# A minibinder on the surface of a manganese transport regulator

The surface covered by the binder is mostly helical and edged by loops, with arginines lying among aromatic and aliphatic side chains. It belongs to a manganese transport regulator from Chloroflexota. Every structure and every effect on binding described here comes from computation, not measurement.

Target sequence: MLLKEVLLQSLEDKRVTLGKLGEQLGVSPPAVSRRVQRLVRRGYLERDGACGLRLTDAGLRIALYALRKQEIFEAYLVREFDYRWDEVRPAAAGALRMDDALIERMYAQIGRPLRCPHGLPIPARDGRFQLPQAVPLSEWPSDQPAVVSYVLSSNGEMLRYLAELELMPGVYLASVTRIPFGDSIKVQIERDRSTREHVVGAALARIVFVEAAPVPKARPH

Starting 90-residue minibinder: MSAAMDDLMRRIRNMAGDYVLTGDDDYERRLRRILEELDEDSLRELRRRVRETIDDLERDGDEATPPLLIFFRRLRDLIDEQLDEIRRRR

In the starting model, the binder's first helix lies against target Gly43, Arg61, Ile62 and Tyr65. Its third helix and the following loop face target Arg38, Arg41 and Arg42, and its fourth helix reaches target Ile62. All changes are made in the binder, and each mutant is compared with the parent sequence, meaning the best design so far.

## The loop and its neighbouring helices

E63S is predicted to destabilize the complex severely. The loop glutamate rests against target Leu96, whereas the shorter serine lies by target Tyr44. Binder Ala64 also leaves target Tyr65, suggesting that the loop as a whole settles differently.

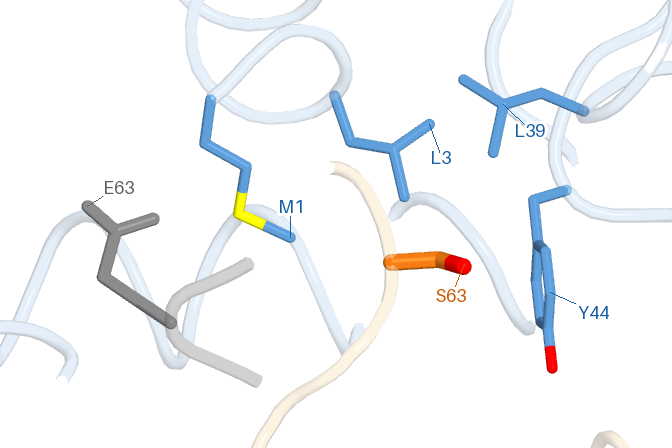
E63S near target Met1, Leu3, Leu39 and Tyr44, with the old binder laid onto the new pose; close-ups show old side chains in gray, new ones in orange and target residues in blue. Throughout, dashed lines are the polar contacts of just the one model drawn; the description keeps to bonds found in a majority of the models.

The mutant combining D56S, D60N and D62N underperforms badly in silico and cannot be placed reliably on the target. In the parent sequence, Asp56 forms salt bridges with target Arg41 and Arg42, Asp60 pairs with target Arg38, and Asp62 makes only glancing contact. Removing three negative charges beside an arginine cluster plausibly explains the loss.

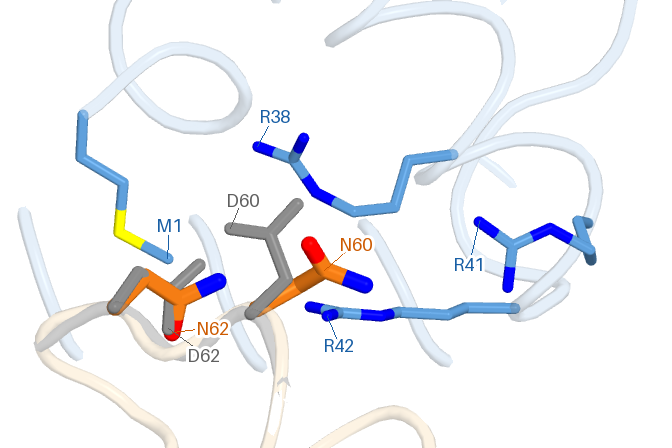
D60N and D62N, laid onto the earlier pose, near target Arg38, Arg41 and Arg42.

Together, R13D, L21F and L68R are predicted to bind far more weakly, again without a dependable pose. The original residues touch target Gly43, Leu64 and Tyr65, and Ile62, respectively. A charge at position 68 may suit the nonpolar Ile62 poorly, but the three effects cannot be separated.

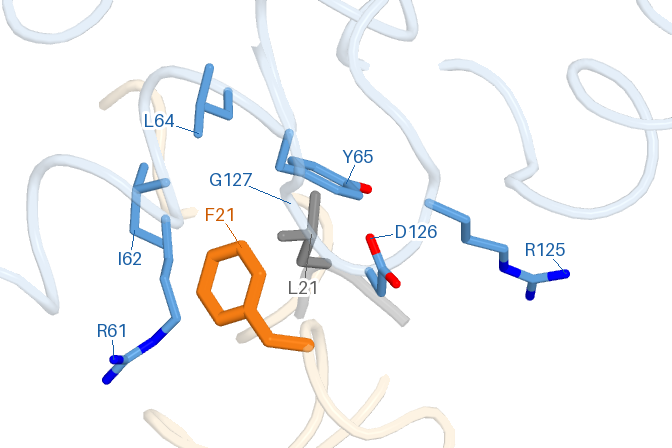
L21F among target Arg61, Ile62, Leu64, Tyr65 and Arg125.

A mutant carrying R13Q, L57I and L68H underperforms in silico. Gln13 trades contact with target Gly43 for a hydrogen bond to the target Arg42 backbone, His68 adds one to target Tyr44, and position 57 stays peripheral. These gains may be outweighed by two lost hydrogen bonds elsewhere and by binder Arg59 approaching the like-charged target Arg38.

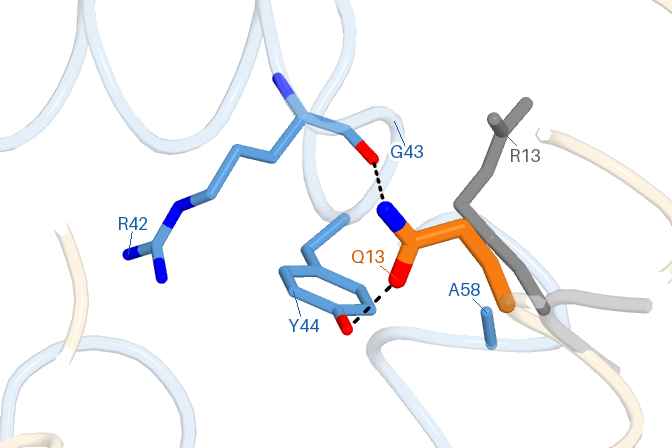
R13Q beside target Arg42, Gly43, Tyr44 and Ala58.

With E63Q, predicted binding is much weaker. Glutamine sits against target Leu39 instead of Leu96, and binder Ala64 again loses target Tyr65. Since both serine and the similarly sized glutamine fare poorly, the negative charge probably helps position the loop, although Glu63 shows no salt bridge.

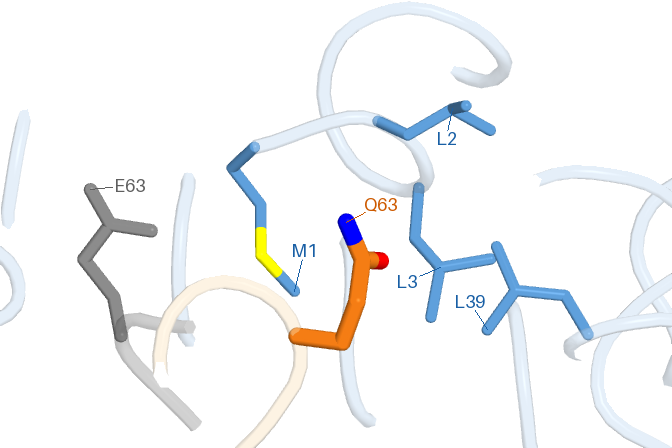
E63Q near target Met1, Leu2, Leu3 and Leu39, with the old binder laid onto the new pose.

## The arginines and the aromatic patch

D18T is predicted to destabilize the complex. Aspartate lies along target Arg61 and forms a salt bridge with it, while threonine offers just a hydrogen bond. That small neutral side chain apparently makes a poorer partner for the arginine.

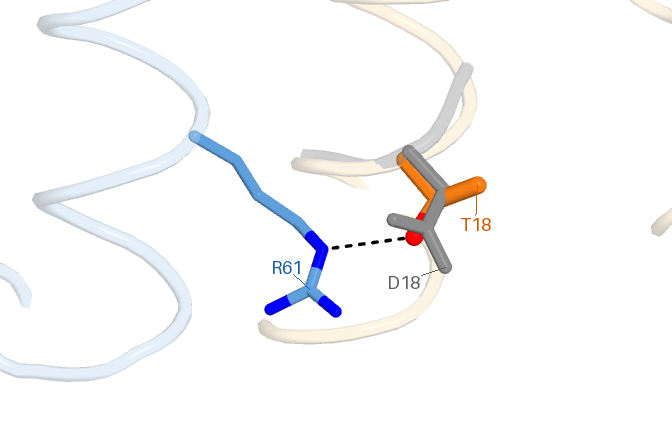
D18T beside target Arg61.

The combination of D56Q, D60E and A64R falls far below the parent sequence in silico, and its placement is uncertain. It neutralizes one partner of the target's arginine cluster, lengthens another, and puts a large cation where alanine meets target Tyr65. Any of these could contribute.

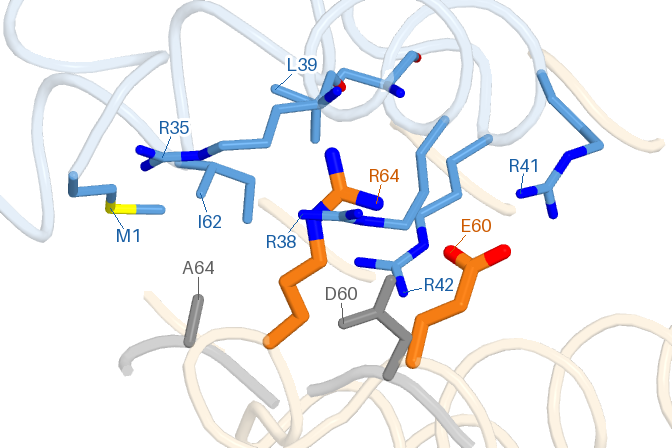
A64R and D60E, laid onto the earlier pose, near target Arg35, Arg38, Arg41, Arg42 and Ile62.

F72Y is predicted to stabilize the complex and is carried forward. Neither ring makes a persistent target contact at this stage, and the only gain is binder Asn14 settling against target Arg61. The contacts do not readily explain the benefit of the added hydroxyl.

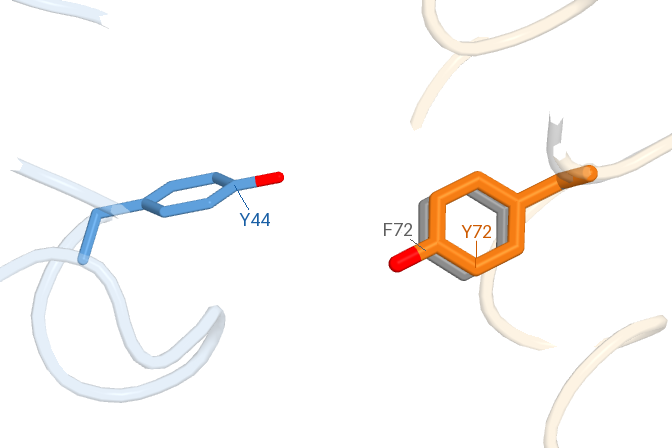
F72Y near target Tyr44.

Pairing R13A with T65P leaves predicted binding essentially unchanged, so the parent sequence stays. Proline reaches target Met1, Tyr65 and Leu96, where threonine had no lasting contact, and binder Asp62 gains a salt bridge to target Arg97. However, Ala13 only grazes the target and binder Val20 loses target Ile62, so gains and losses may cancel.

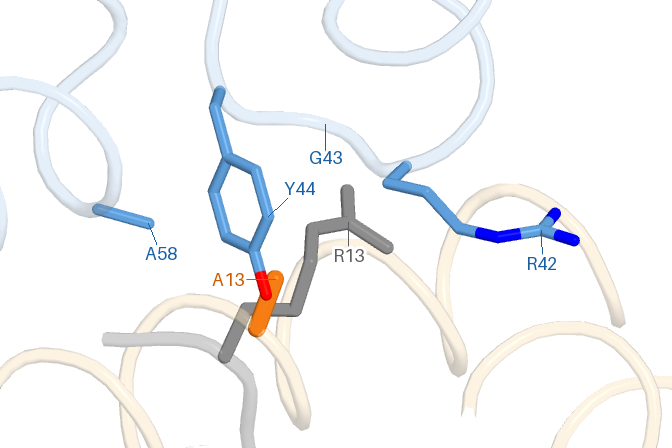
R13A near target Arg42, Gly43, Tyr44 and Ala58.

Predicted binding weakens sharply with L21F and A64Y. Phe21 keeps target Leu64 and Tyr65 but gives up leucine's contact with target Arg61 and its backbone hydrogen bond to target Arg125. Tyr64 lies against target Leu3 and Ile62 instead of Tyr65. One or both rings may be too bulky for the original fit.

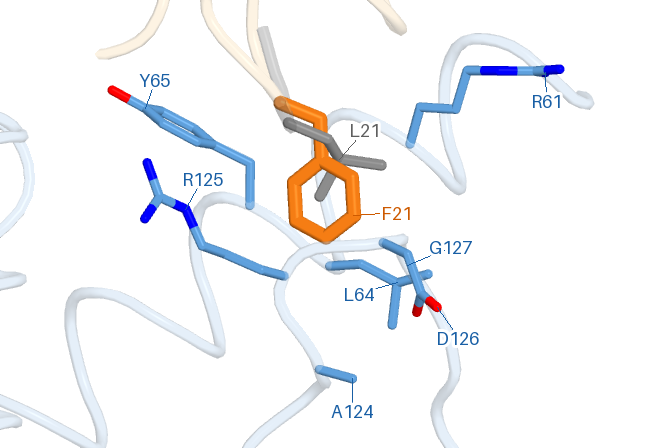
L21F between target Arg61, Leu64, Tyr65 and the loop from Ala124 to Gly127.

## The loop and the surface around Tyr44

The mutant with R49E, G61P and T65P outperforms the parent sequence in silico and replaces it. None of the old residues holds a steady target contact. In a shifted pose, Pro61 hydrogen-bonds through its backbone to target Arg97, and Pro65 nestles among target Met1, Ile62, Tyr65 and Leu96. Binder Glu63 now bonds to the target Leu2 backbone, while Glu49 has no regular partner. The prolines may stiffen the loop favorably, but no single change can be credited.

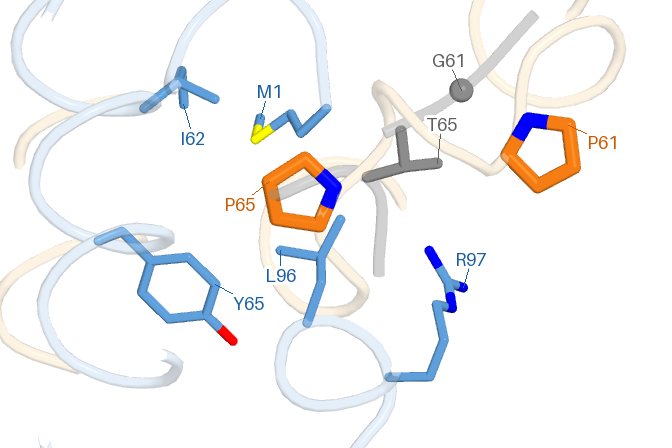
T65P and G61P near target Met1, Ile62, Tyr65, Leu96 and Arg97, with the old binder laid onto the new pose.

Adding R13A and A16S gives a mutant predicted to bind more tightly, and both changes are kept. Ala13 fits against target Gly43 and Tyr44, and Ser16 hydrogen-bonds to that tyrosine, a contact the former alanine lacked. Binder Met1 and Glu49 now engage target Arg41, and binder Met9 meets target Arg42. Small side chains may let the first helix sit closer, although the earlier R13A mutant shows that this alanine does not guarantee a gain.

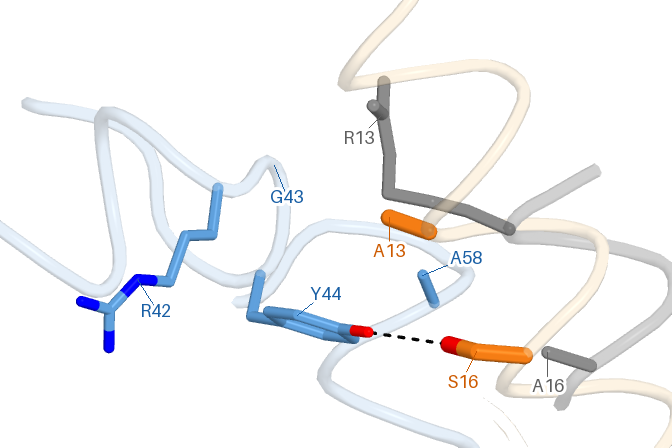
R13A and A16S beside target Arg42, Gly43, Tyr44 and Ala58.

## The first and third helices

D18W with A64V has little net effect on predicted stability and is not retained. Tryptophan exchanges the salt bridge to target Arg61 for contact with Arg61 and Asp126, while valine, like alanine, only brushes target Leu96. A broad ring may compensate for the missing charge in a way threonine cannot.

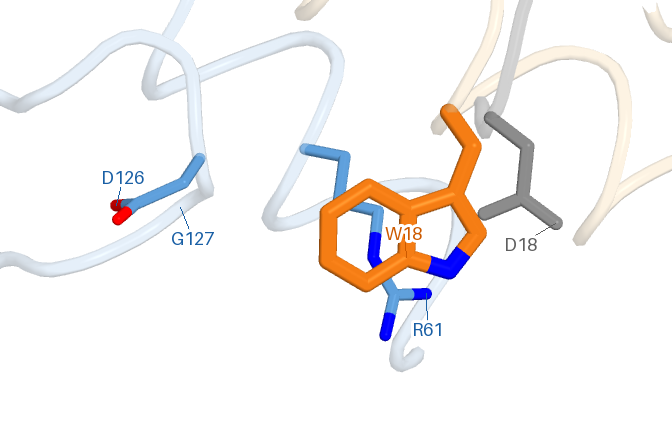
D18W near target Arg61, Asp126 and Gly127.

The E52K and D56E mutant performs on a par with the parent sequence in silico, and is also set aside. Lys52 forfeits the salt bridge to target Arg41, but Glu56 preserves those to target Arg38 and Arg42. Binder Glu49 also pairs with Arg41 in the parent sequence, which may make Glu52 dispensable.

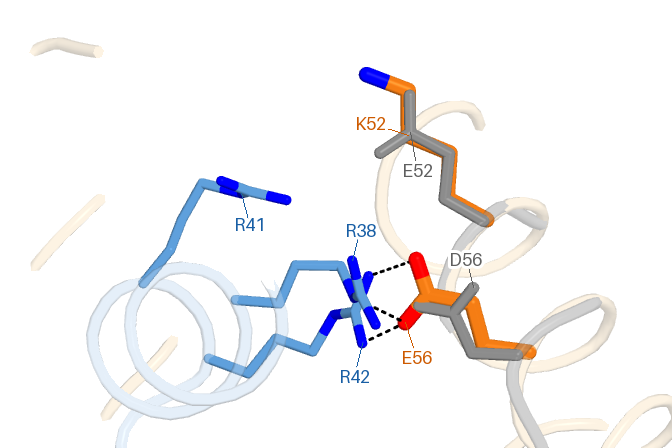
D56E and E52K facing target Arg38, Arg41 and Arg42.

Combining A13Q and V20I is predicted to weaken binding. Ile20 keeps valine's contacts with target Ile62 and Tyr65. Gln13 bonds to the target Arg42 backbone instead of resting on Gly43 and Tyr44, while binder Ser16 loses its hydrogen bond and binder Met1 and Met9 disengage. Glutamine may hold the helix away, though the change is not tested alone.

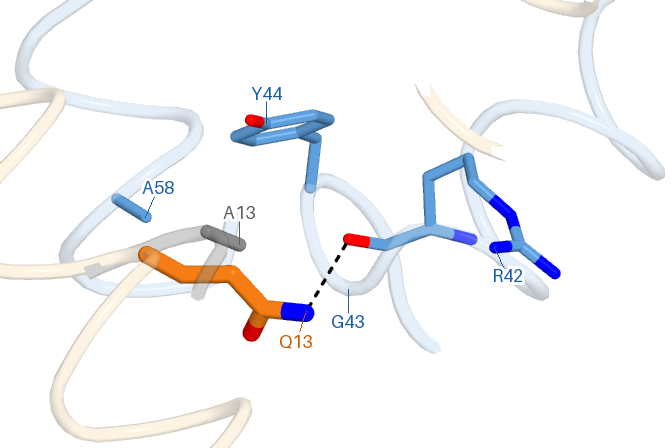
A13Q beside target Arg42, Gly43, Tyr44 and Ala58.

S16M, L21M and A64M together are predicted to destabilize the complex greatly. Met16 replaces the hydrogen bond to target Tyr44 with nonpolar contact, and Met64 moves from the edge of target Leu96 to the same tyrosine. Met21 keeps leucine's partners, but binder Val20 loses target Ile62. Crowding around the tyrosine is a plausible cause.

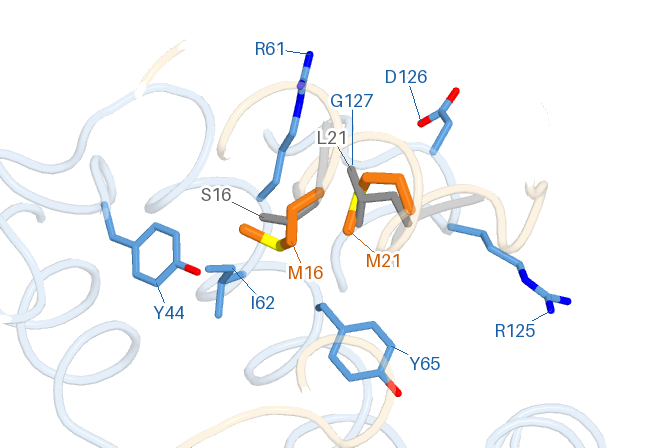
L21M and S16M near target Tyr44, Arg61, Ile62, Tyr65 and Arg125.

## The assembled interface

The best design carries R13A, A16S, R49E, G61P, T65P and F72Y. It far outperforms the starting design in silico, and its interface is modelled with confidence. In this model, binder Tyr72 touches and hydrogen-bonds to target Tyr44, offering a possible explanation for its earlier benefit.

Final sequence: MSAAMDDLMRRIANMSGDYVLTGDDDYERRLRRILEELDEDSLRELRREVRETIDDLERDPDEAPPPLLIFYRRLRDLIDEQLDEIRRRR

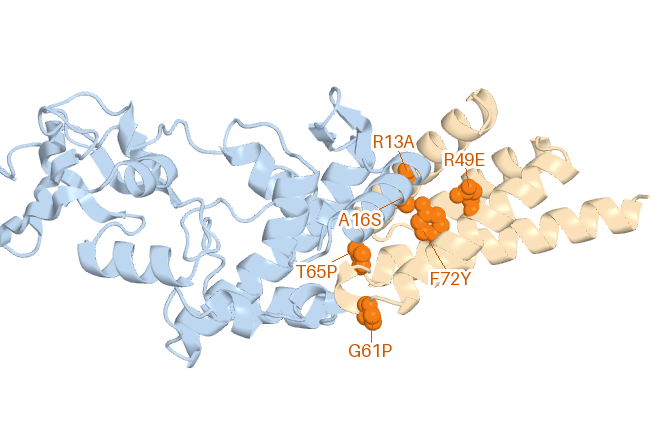
The final complex, with the target in pale blue, the binder in pale orange and side chains that differ from the start as orange spheres.

The predictions favor acidic binder residues opposite the target's arginines: position 56 for Arg38 and Arg42, 49 for Arg41, 62 for Arg97 and 18 for Arg61, where tryptophan may also serve. Around target Gly43 and Tyr44, they favor a small residue at binder position 13 and hydroxyl groups at 16 and 72. Target Ile62 and Tyr65 are covered by the aliphatic binder residues Val20, Leu21 and Leu68. The preferred binder loop has prolines at 61 and 65 and keeps Glu63 by the target's amino terminus.

The clearest changes to avoid in the binder are serine or glutamine at 63 and threonine at 18, each unfavorable in silico on its own. Combined mutants also argue, less directly, against stripping the acidic residues from 56, 60 and 62, placing glutamine at 13, replacing Leu21 or Leu68, or putting a large side chain at 64.